Client: The site on this F5/8 type C domain-containing protein, from a marine sediment metagenome, is mostly strands. How does a minibinder satisfy their backbone hydrogen bonds while fitting a mix of polar and nonpolar side chains?

The target is: MPDIVYGKSVQSYTAWATETAYELNGYRVPTTDNGLCYKCTTAGTSGETEPNWIAKVGGTVVDGSAVWTCEEKAAAPNPLSVRLSVEGQGGAPSKDVWLKSDGNVTFLVEVSYTGGDGTWRKLASVNVNNTEKFQQYSTPYPHMKVSTETSASNEIEVVAGE

The starting binder is: MADVEFDLSDDANITLSATGDRRFDVEAAGGKVTVTLPDASDEPFDPTFNFTANGRTFEFRVRRR

The predicted pose of the binder on its target:
Amino acid sequence: MPDIVYGKSVQSYTAWATETAYELNGYRVPTTDNGLCYKCTTAGTSGETEPNWIAKVGGTVVDGSAVWTCEEKAAAPNPLSVRLSVEGQGGAPSKDVWLKSDGNVTFLVEVSYTGGDGTWRKLASVNVNNTEKFQQYSTPYPHMKVSTETSASNEIEVVAGE
Amino acid sequence: MADVEFDLSDDANITLSATGDRRFDVEAAGGKVTVTLPDASDEPFDPTFNFTANGRTFEFRVRRR
Repeated sequence: MPDIVYGKSVQSYTAWATETAYELNGYRVPTTDNGLCYKCTTAGTSGETEPNWIAKVGGTVVDGSAVWTCEEKAAAPNPLSVRLSVEGQGGAPSKDVWLKSDGNVTFLVEVSYTGGDGTWRKLASVNVNNTEKFQQYSTPYPHMKVSTETSASNEIEVVAGE
Repeated sequence: MADVEFDLSDDANITLSATGDRRFDVEAAGGKVTVTLPDASDEPFDPTFNFTANGRTFEFRVRRR
């Protein structure tokens, strides 16, 4: 029987809520999207009414006892890494890899004998541009890792067969 | 072993929810979140679960035979 691992990264920010306790460094967005996000920089409880969200990066908003600082939404890569280890399979077990992205994403396919840091070998790079692709590999390595470096919404499925 | 890794900021707060009868570990270190699933058994194992970090939501599923 095949083993399957599946991961999905969906970048969505949680909307602000009234009379809610917020911890330092938590992020929220206005209930009406303005394209920005707000980091809680003073922990506290939000007010009864939604504050007027300043639309200037670095600006602050007082909200009940909480204080928010305006930031751009994260632009850093949001790697999705999915690993499947299929121990006890001899020889060259086949792997099926299904990839999907809501953007222009390059997926890296790596294999390893041990799964440890520094042991990964590149098997393929697969570009997926707002679509899905299916890939098949044959490899004697028991560990396979498929990863991304982009912030787009991504899905990775790895199926090990015989 | 099967695992899923997400690269997040060092200040991630993690809330994990899952459906069904599943066991898993969540680790957050160095700006990454790793969800480690147990080894497969003879029983089907098909969890769907989410976690939230820094206002972002991640969904993952594992099916082992």

Consultant: It begins by pairing backbones: its strand 1 runs along target P79 to S85, and its strand 6 along target I4 to K8. All structures and outcomes here are predictions, untested by experiment. Each step edits the binder and is compared with the baseline, the best design so far.

Client: What does V4R+R65K do?

Consultant: It is computed to be unfavorable. Binder V4 rested against target V82, and binder R65 formed a salt bridge with target D3. The variant has no reliable pose, but a long, charged arginine may suit that nonpolar spot poorly.

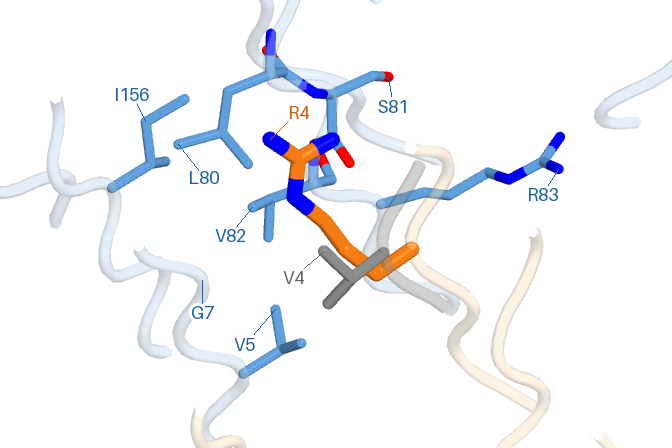
V4R overlaid on the earlier pose near target V5, L80 and V82, with old side chains gray, new ones orange and target residues blue. Throughout, dashed lines are the polar contacts of just the one model drawn; the text goes by what most predictions agree on, which may be fewer bonds.

Client: And R61F+R64Q?

Consultant: The pair is computed to be neutral, so the baseline stays. In strand 6, R61 lay against target Y6 and R64 paired with target D3. With the new pose uncertain, contacts cannot explain the tie.

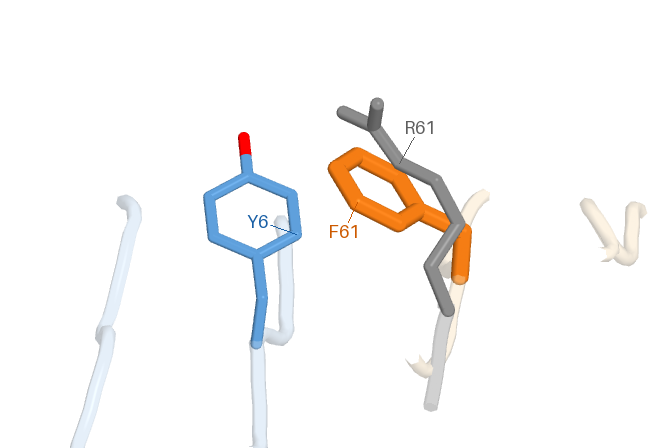
R61F beside target Y6.

Client: How about F6K+D11I?

Consultant: This is computed to make little difference and is not kept. Binder F6 touched target L80; lysine instead hydrogen-bonds to target S9, N78 and the P79 backbone, perhaps offsetting the lost ring. Binder loop position 11 makes no lasting contact either way.

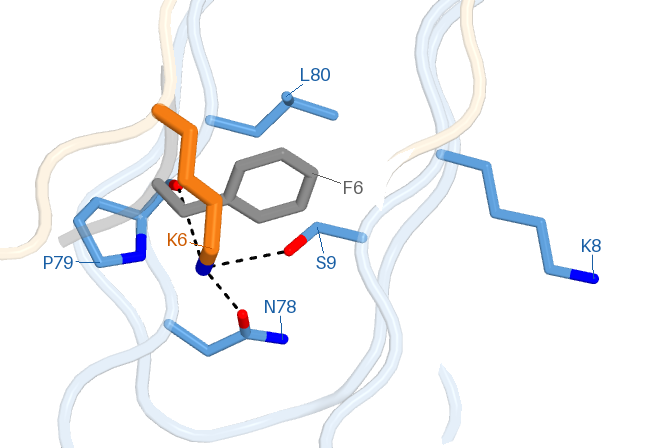
F6K among target S9, N78, P79 and L80.

Client: What comes of E5Q+R65N?

Consultant: It is computed to be neutral, leaving the baseline unchanged. Binder position 5 keeps its backbone bond to target S81 but stops packing there. N65 swaps the salt bridge with target D3 for a backbone hydrogen bond, suggesting that charge is dispensable.

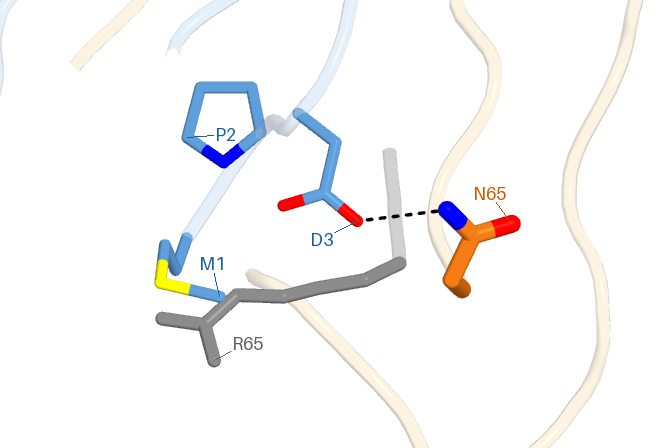
R65N near target M1, P2 and D3.

Client: What about D3E+R65F?

Consultant: This step is computed to be favorable and becomes the baseline. Binder position 3 loses its packing and salt bridge with target R83 but keeps the backbone bond. At the binder's tip, F65 trades the salt bridge with target D3 for contact with target M1 and I4. Covering nonpolar surface may outweigh exposed charge pairs, though neither edit is isolated.

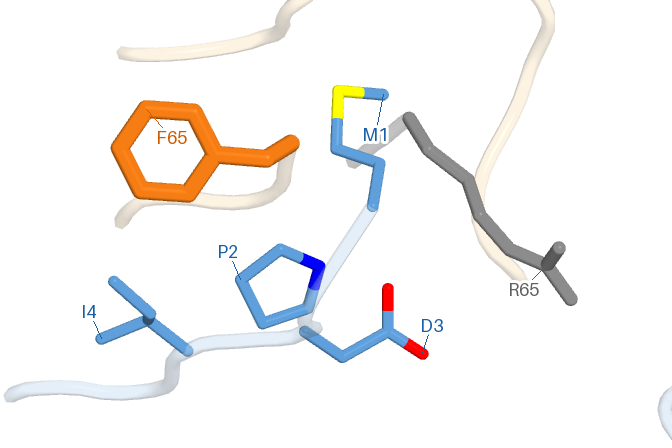
R65F near target M1, D3 and I4.

Client: How does F58Y+F60N fare?

Consultant: It is computed to be favorable, and both edits carry forward. In strand 6, Y58 retains packing on target Q11, adds a hydrogen bond to it and reaches target P79. F60 only grazed target K8, whereas N60 hydrogen-bonds to target S9. These polar partners may explain the gain, despite binder V4 losing target V82.

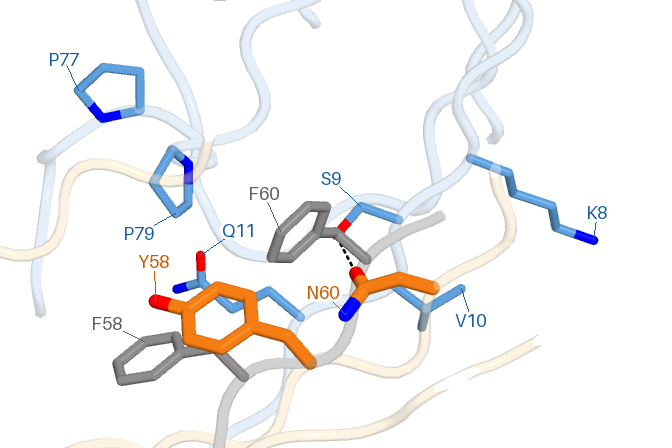
F58Y and F60N with target K8, S9, Q11 and P79.

Client: And N60D+R61K?

Consultant: These conservative edits are computed to be unfavorable. Binder D60 still bonds to target S9, and K61 keeps arginine's contacts with target Y6 and K8. However, binder F6 and Y58 both leave target P79, which may cost more than the packing gained elsewhere.

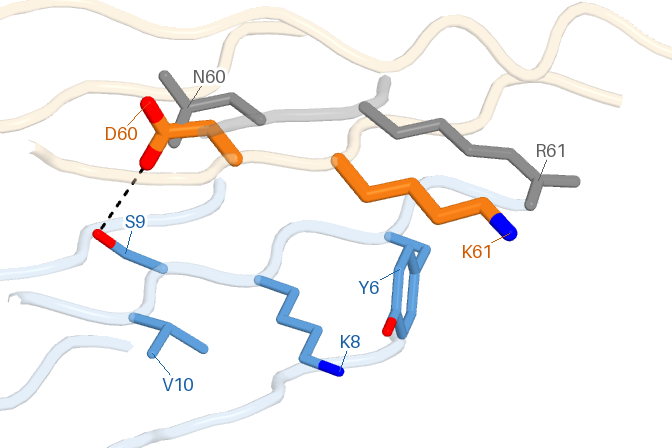
R61K and N60D beside target Y6, K8 and S9.

Client: What happens with M1E+R63V?

Consultant: The result is computed to be strongly unfavorable. Binder M1 lay against target R83 and S85, and R63 against target Y6, both with backbone bonds too. No dependable pose emerges; shorter side chains might cover these surfaces less well.

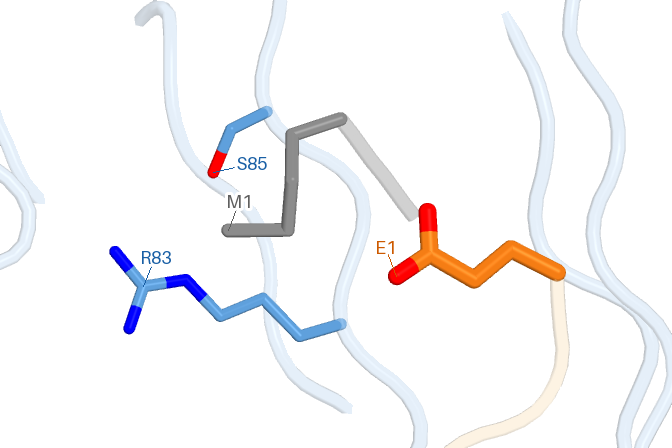
M1E overlaid on the earlier pose beside target R83 and S85.

Client: What of Y58Q+R64L?

Consultant: It is computed to be highly unfavorable, with no trustworthy pose. The edits remove the binder's ring over target Q11 and P79 and its charge opposite target D3. Since R64Q appeared in a neutral step, I suspect the ring more.

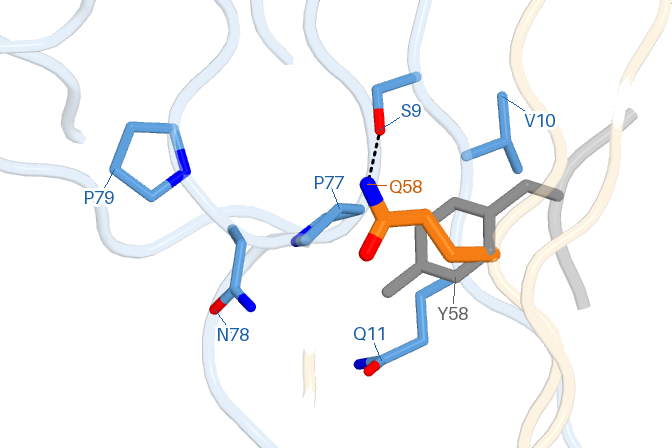
Y58Q near target Q11, N78 and P79.

Client: How does F6E+R61Y turn out?

Consultant: The pair is computed to be very unfavorable. The binder sits differently, and neither new residue holds a contact. F6 had covered target P79 and L80, an unlikely home for a carboxylate, while R61 had engaged target Y6 and K8.

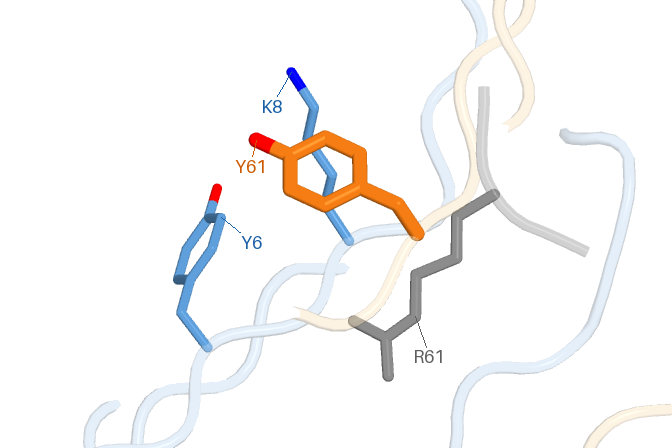
R61Y near target Y6 and K8, with the old binder overlaid on the new pose.

Client: And F6L+L8Y?

Consultant: This is computed to be markedly unfavorable. Binder L6 touches target S9 and L80 but misses P79. In the binder's loop, L8 also lay on target P79, whereas Y8 just brushes target N78. Binder Y58 leaves that proline too, so uncovering its nonpolar ring is a plausible cause.

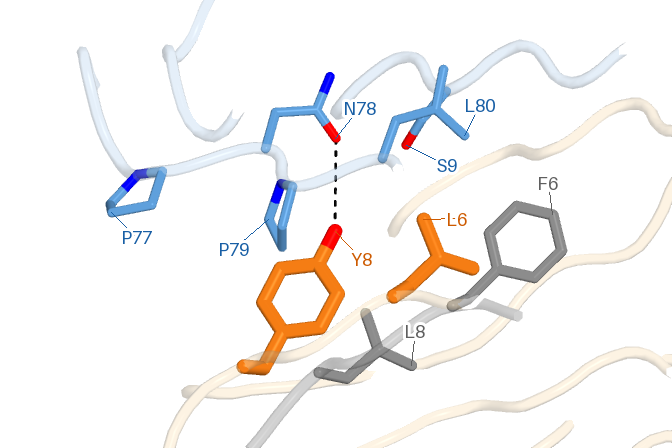
F6L and L8Y around target S9, N78, P79 and L80.

Client: What does N54R+E59L bring?

Consultant: A change computed to be strongly unfavorable. Binder loop residue N54 had a backbone bond with target Y27, which arginine hardly touches. L59 preserves the backbone bond to target V10. Binder F6, L8 and Y58 all lose target P79, and binder D7 arriving there apparently cannot compensate.

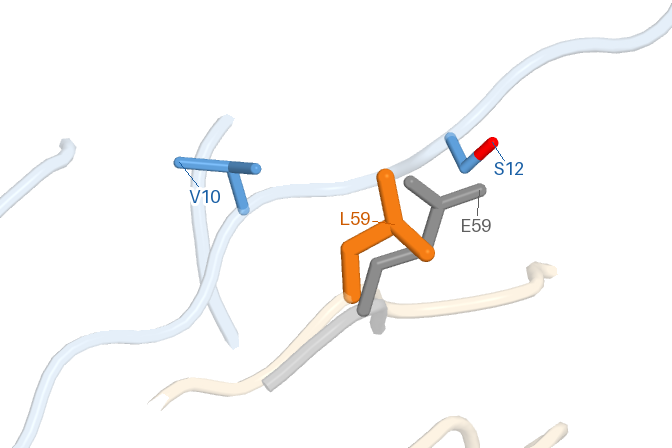
E59L near target V10 and S12, with the old binder overlaid on the new pose.

Client: What about F6V+R64K?

Consultant: It is computed to be very unfavorable, and the binder cannot be placed reliably. Lysine retains the charge that faced target D3, but valine may be too short to span target P79 and L80 as F6 did.

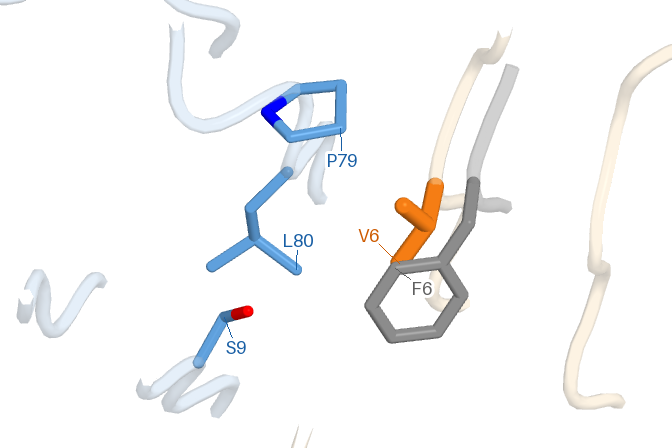
F6V near target S9, P79 and L80.

Client: And F6L+Y58N?

Consultant: Together they are computed to be heavily unfavorable. Both binder rings that touched target P79 are gone, along with packing they supplied on target L80 and Q11. Without a credible pose, that explanation remains an inference.

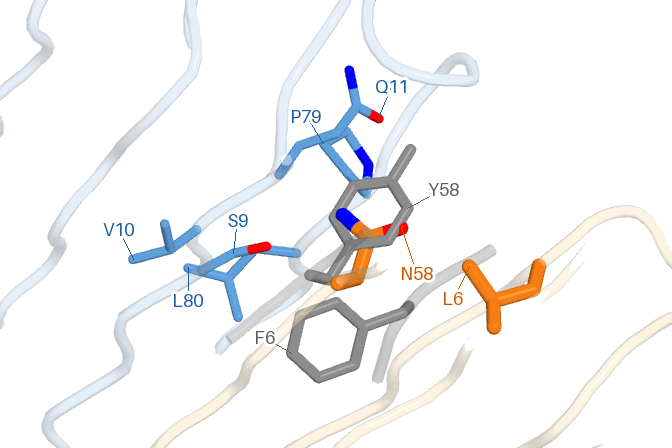
Y58N and F6L near target Q11, P79 and L80.

Client: How does E5Y+Y58F do?

Consultant: It is computed to be favorable and becomes the baseline. Binder Y5 adds packing on target S81 to the existing backbone bond. F58 gives up the hydrogen bond to target Q11 but lies against target Q11, N78 and P79, while binder R56 now bonds to Q11. The ring at 58 seems to matter more than its hydroxyl.

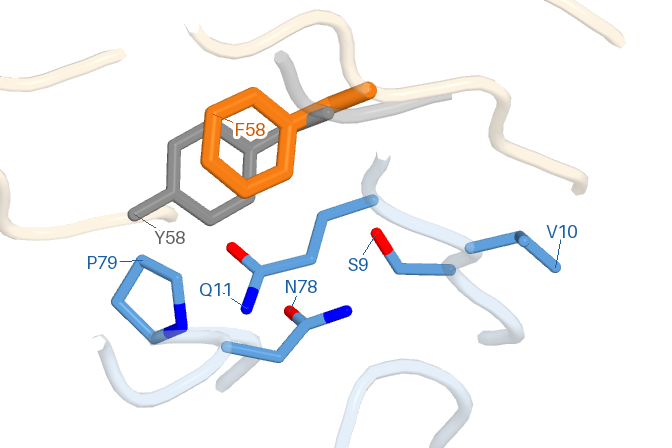
Y58F beside target Q11, N78 and P79.

Client: What follows from V4P+Y5S?

Consultant: That step is computed to be strongly unfavorable. Binder P4 touches target V5, which valine only skimmed, but proline lacks a backbone NH and may distort strand 1. S5 keeps the backbone bond to target S81 without the packing, and binder M1 stops packing on target R83 and S85.

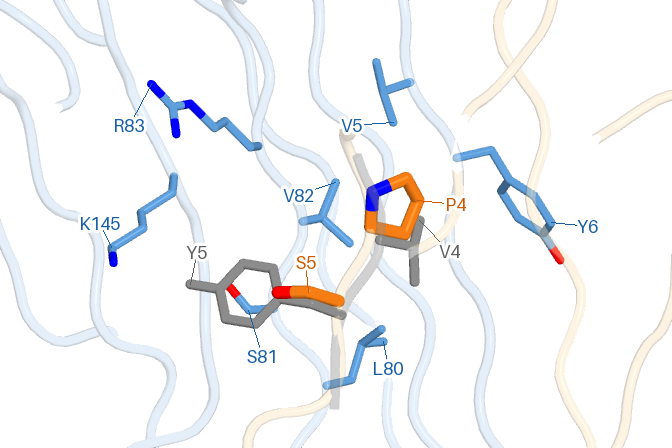
Y5S and V4P near target V5, S81, V82 and R83.

Client: And D7E+N60F?

Consultant: It is computed to be highly unfavorable. Binder position 7 scarcely meets target P79 before or after. F60 loses asparagine's hydrogen bond and packing with target S9, making it the likelier cause.

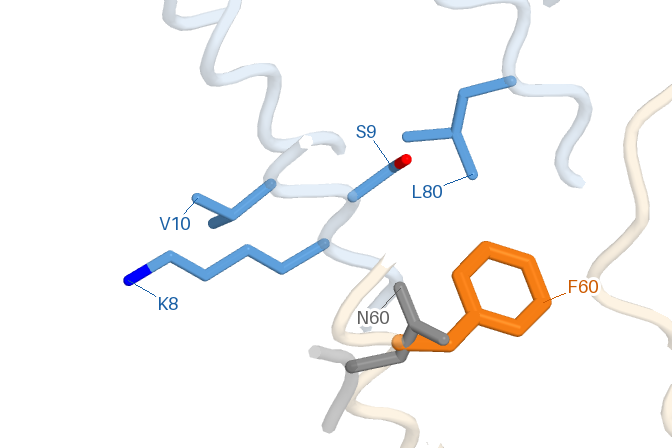
N60F near target K8 and S9.

Client: What about D7E+F58V?

Consultant: This is computed to be very unfavorable, with no convincing pose. Binder D7 had little contact, whereas F58 spanned target Q11, N78 and P79, probably beyond valine's reach.

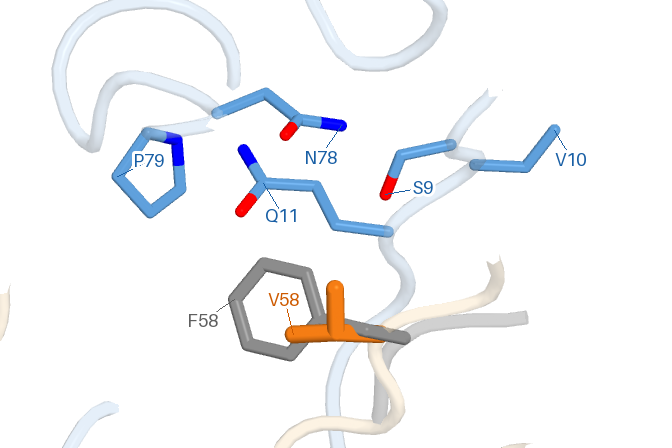
F58V overlaid on the earlier pose near target Q11, N78 and P79.

Client: Which design is best overall?

Consultant: The one carrying D3E+E5Y+F60N+R65F, computed to be far more favorable than the start, with a confidently modelled interface.

Its sequence is: MAEVYFDLSDDANITLSATGDRRFDVEAAGGKVTVTLPDASDEPFDPTFNFTANGRTFENRVRRF

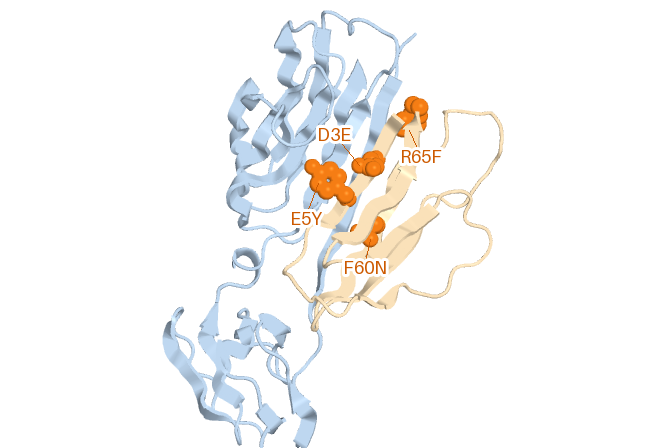
The final complex, with the target pale blue, the binder pale orange and side chains that differ from the start as orange spheres.

Client: So what does this target want from a binder?

Consultant: The predictions favor backbone pairing on both sides: binder strand 1 along target S81 to S85, and strand 6 with its preceding loop along target I4 to T14 and Y27.

They favor covering target P79 with binder F6, L8 and an aromatic ring at 58, although lysine at 6 was tolerated in the starting design. They also favor a small, neutral hydrogen-bonding residue at binder 60 for target S9, tyrosine at 5 over target S81, and phenylalanine at 65 over target I4 and Y6. Binder M1, N54 and R63 seem worth keeping.

Edits came in pairs, so individual credit is uncertain. Still, the predictions argue against proline or arginine at binder 4, shorter or acidic replacements at 6, nonaromatic residues at 58, and trading asparagine at 60 for a ring or an acid.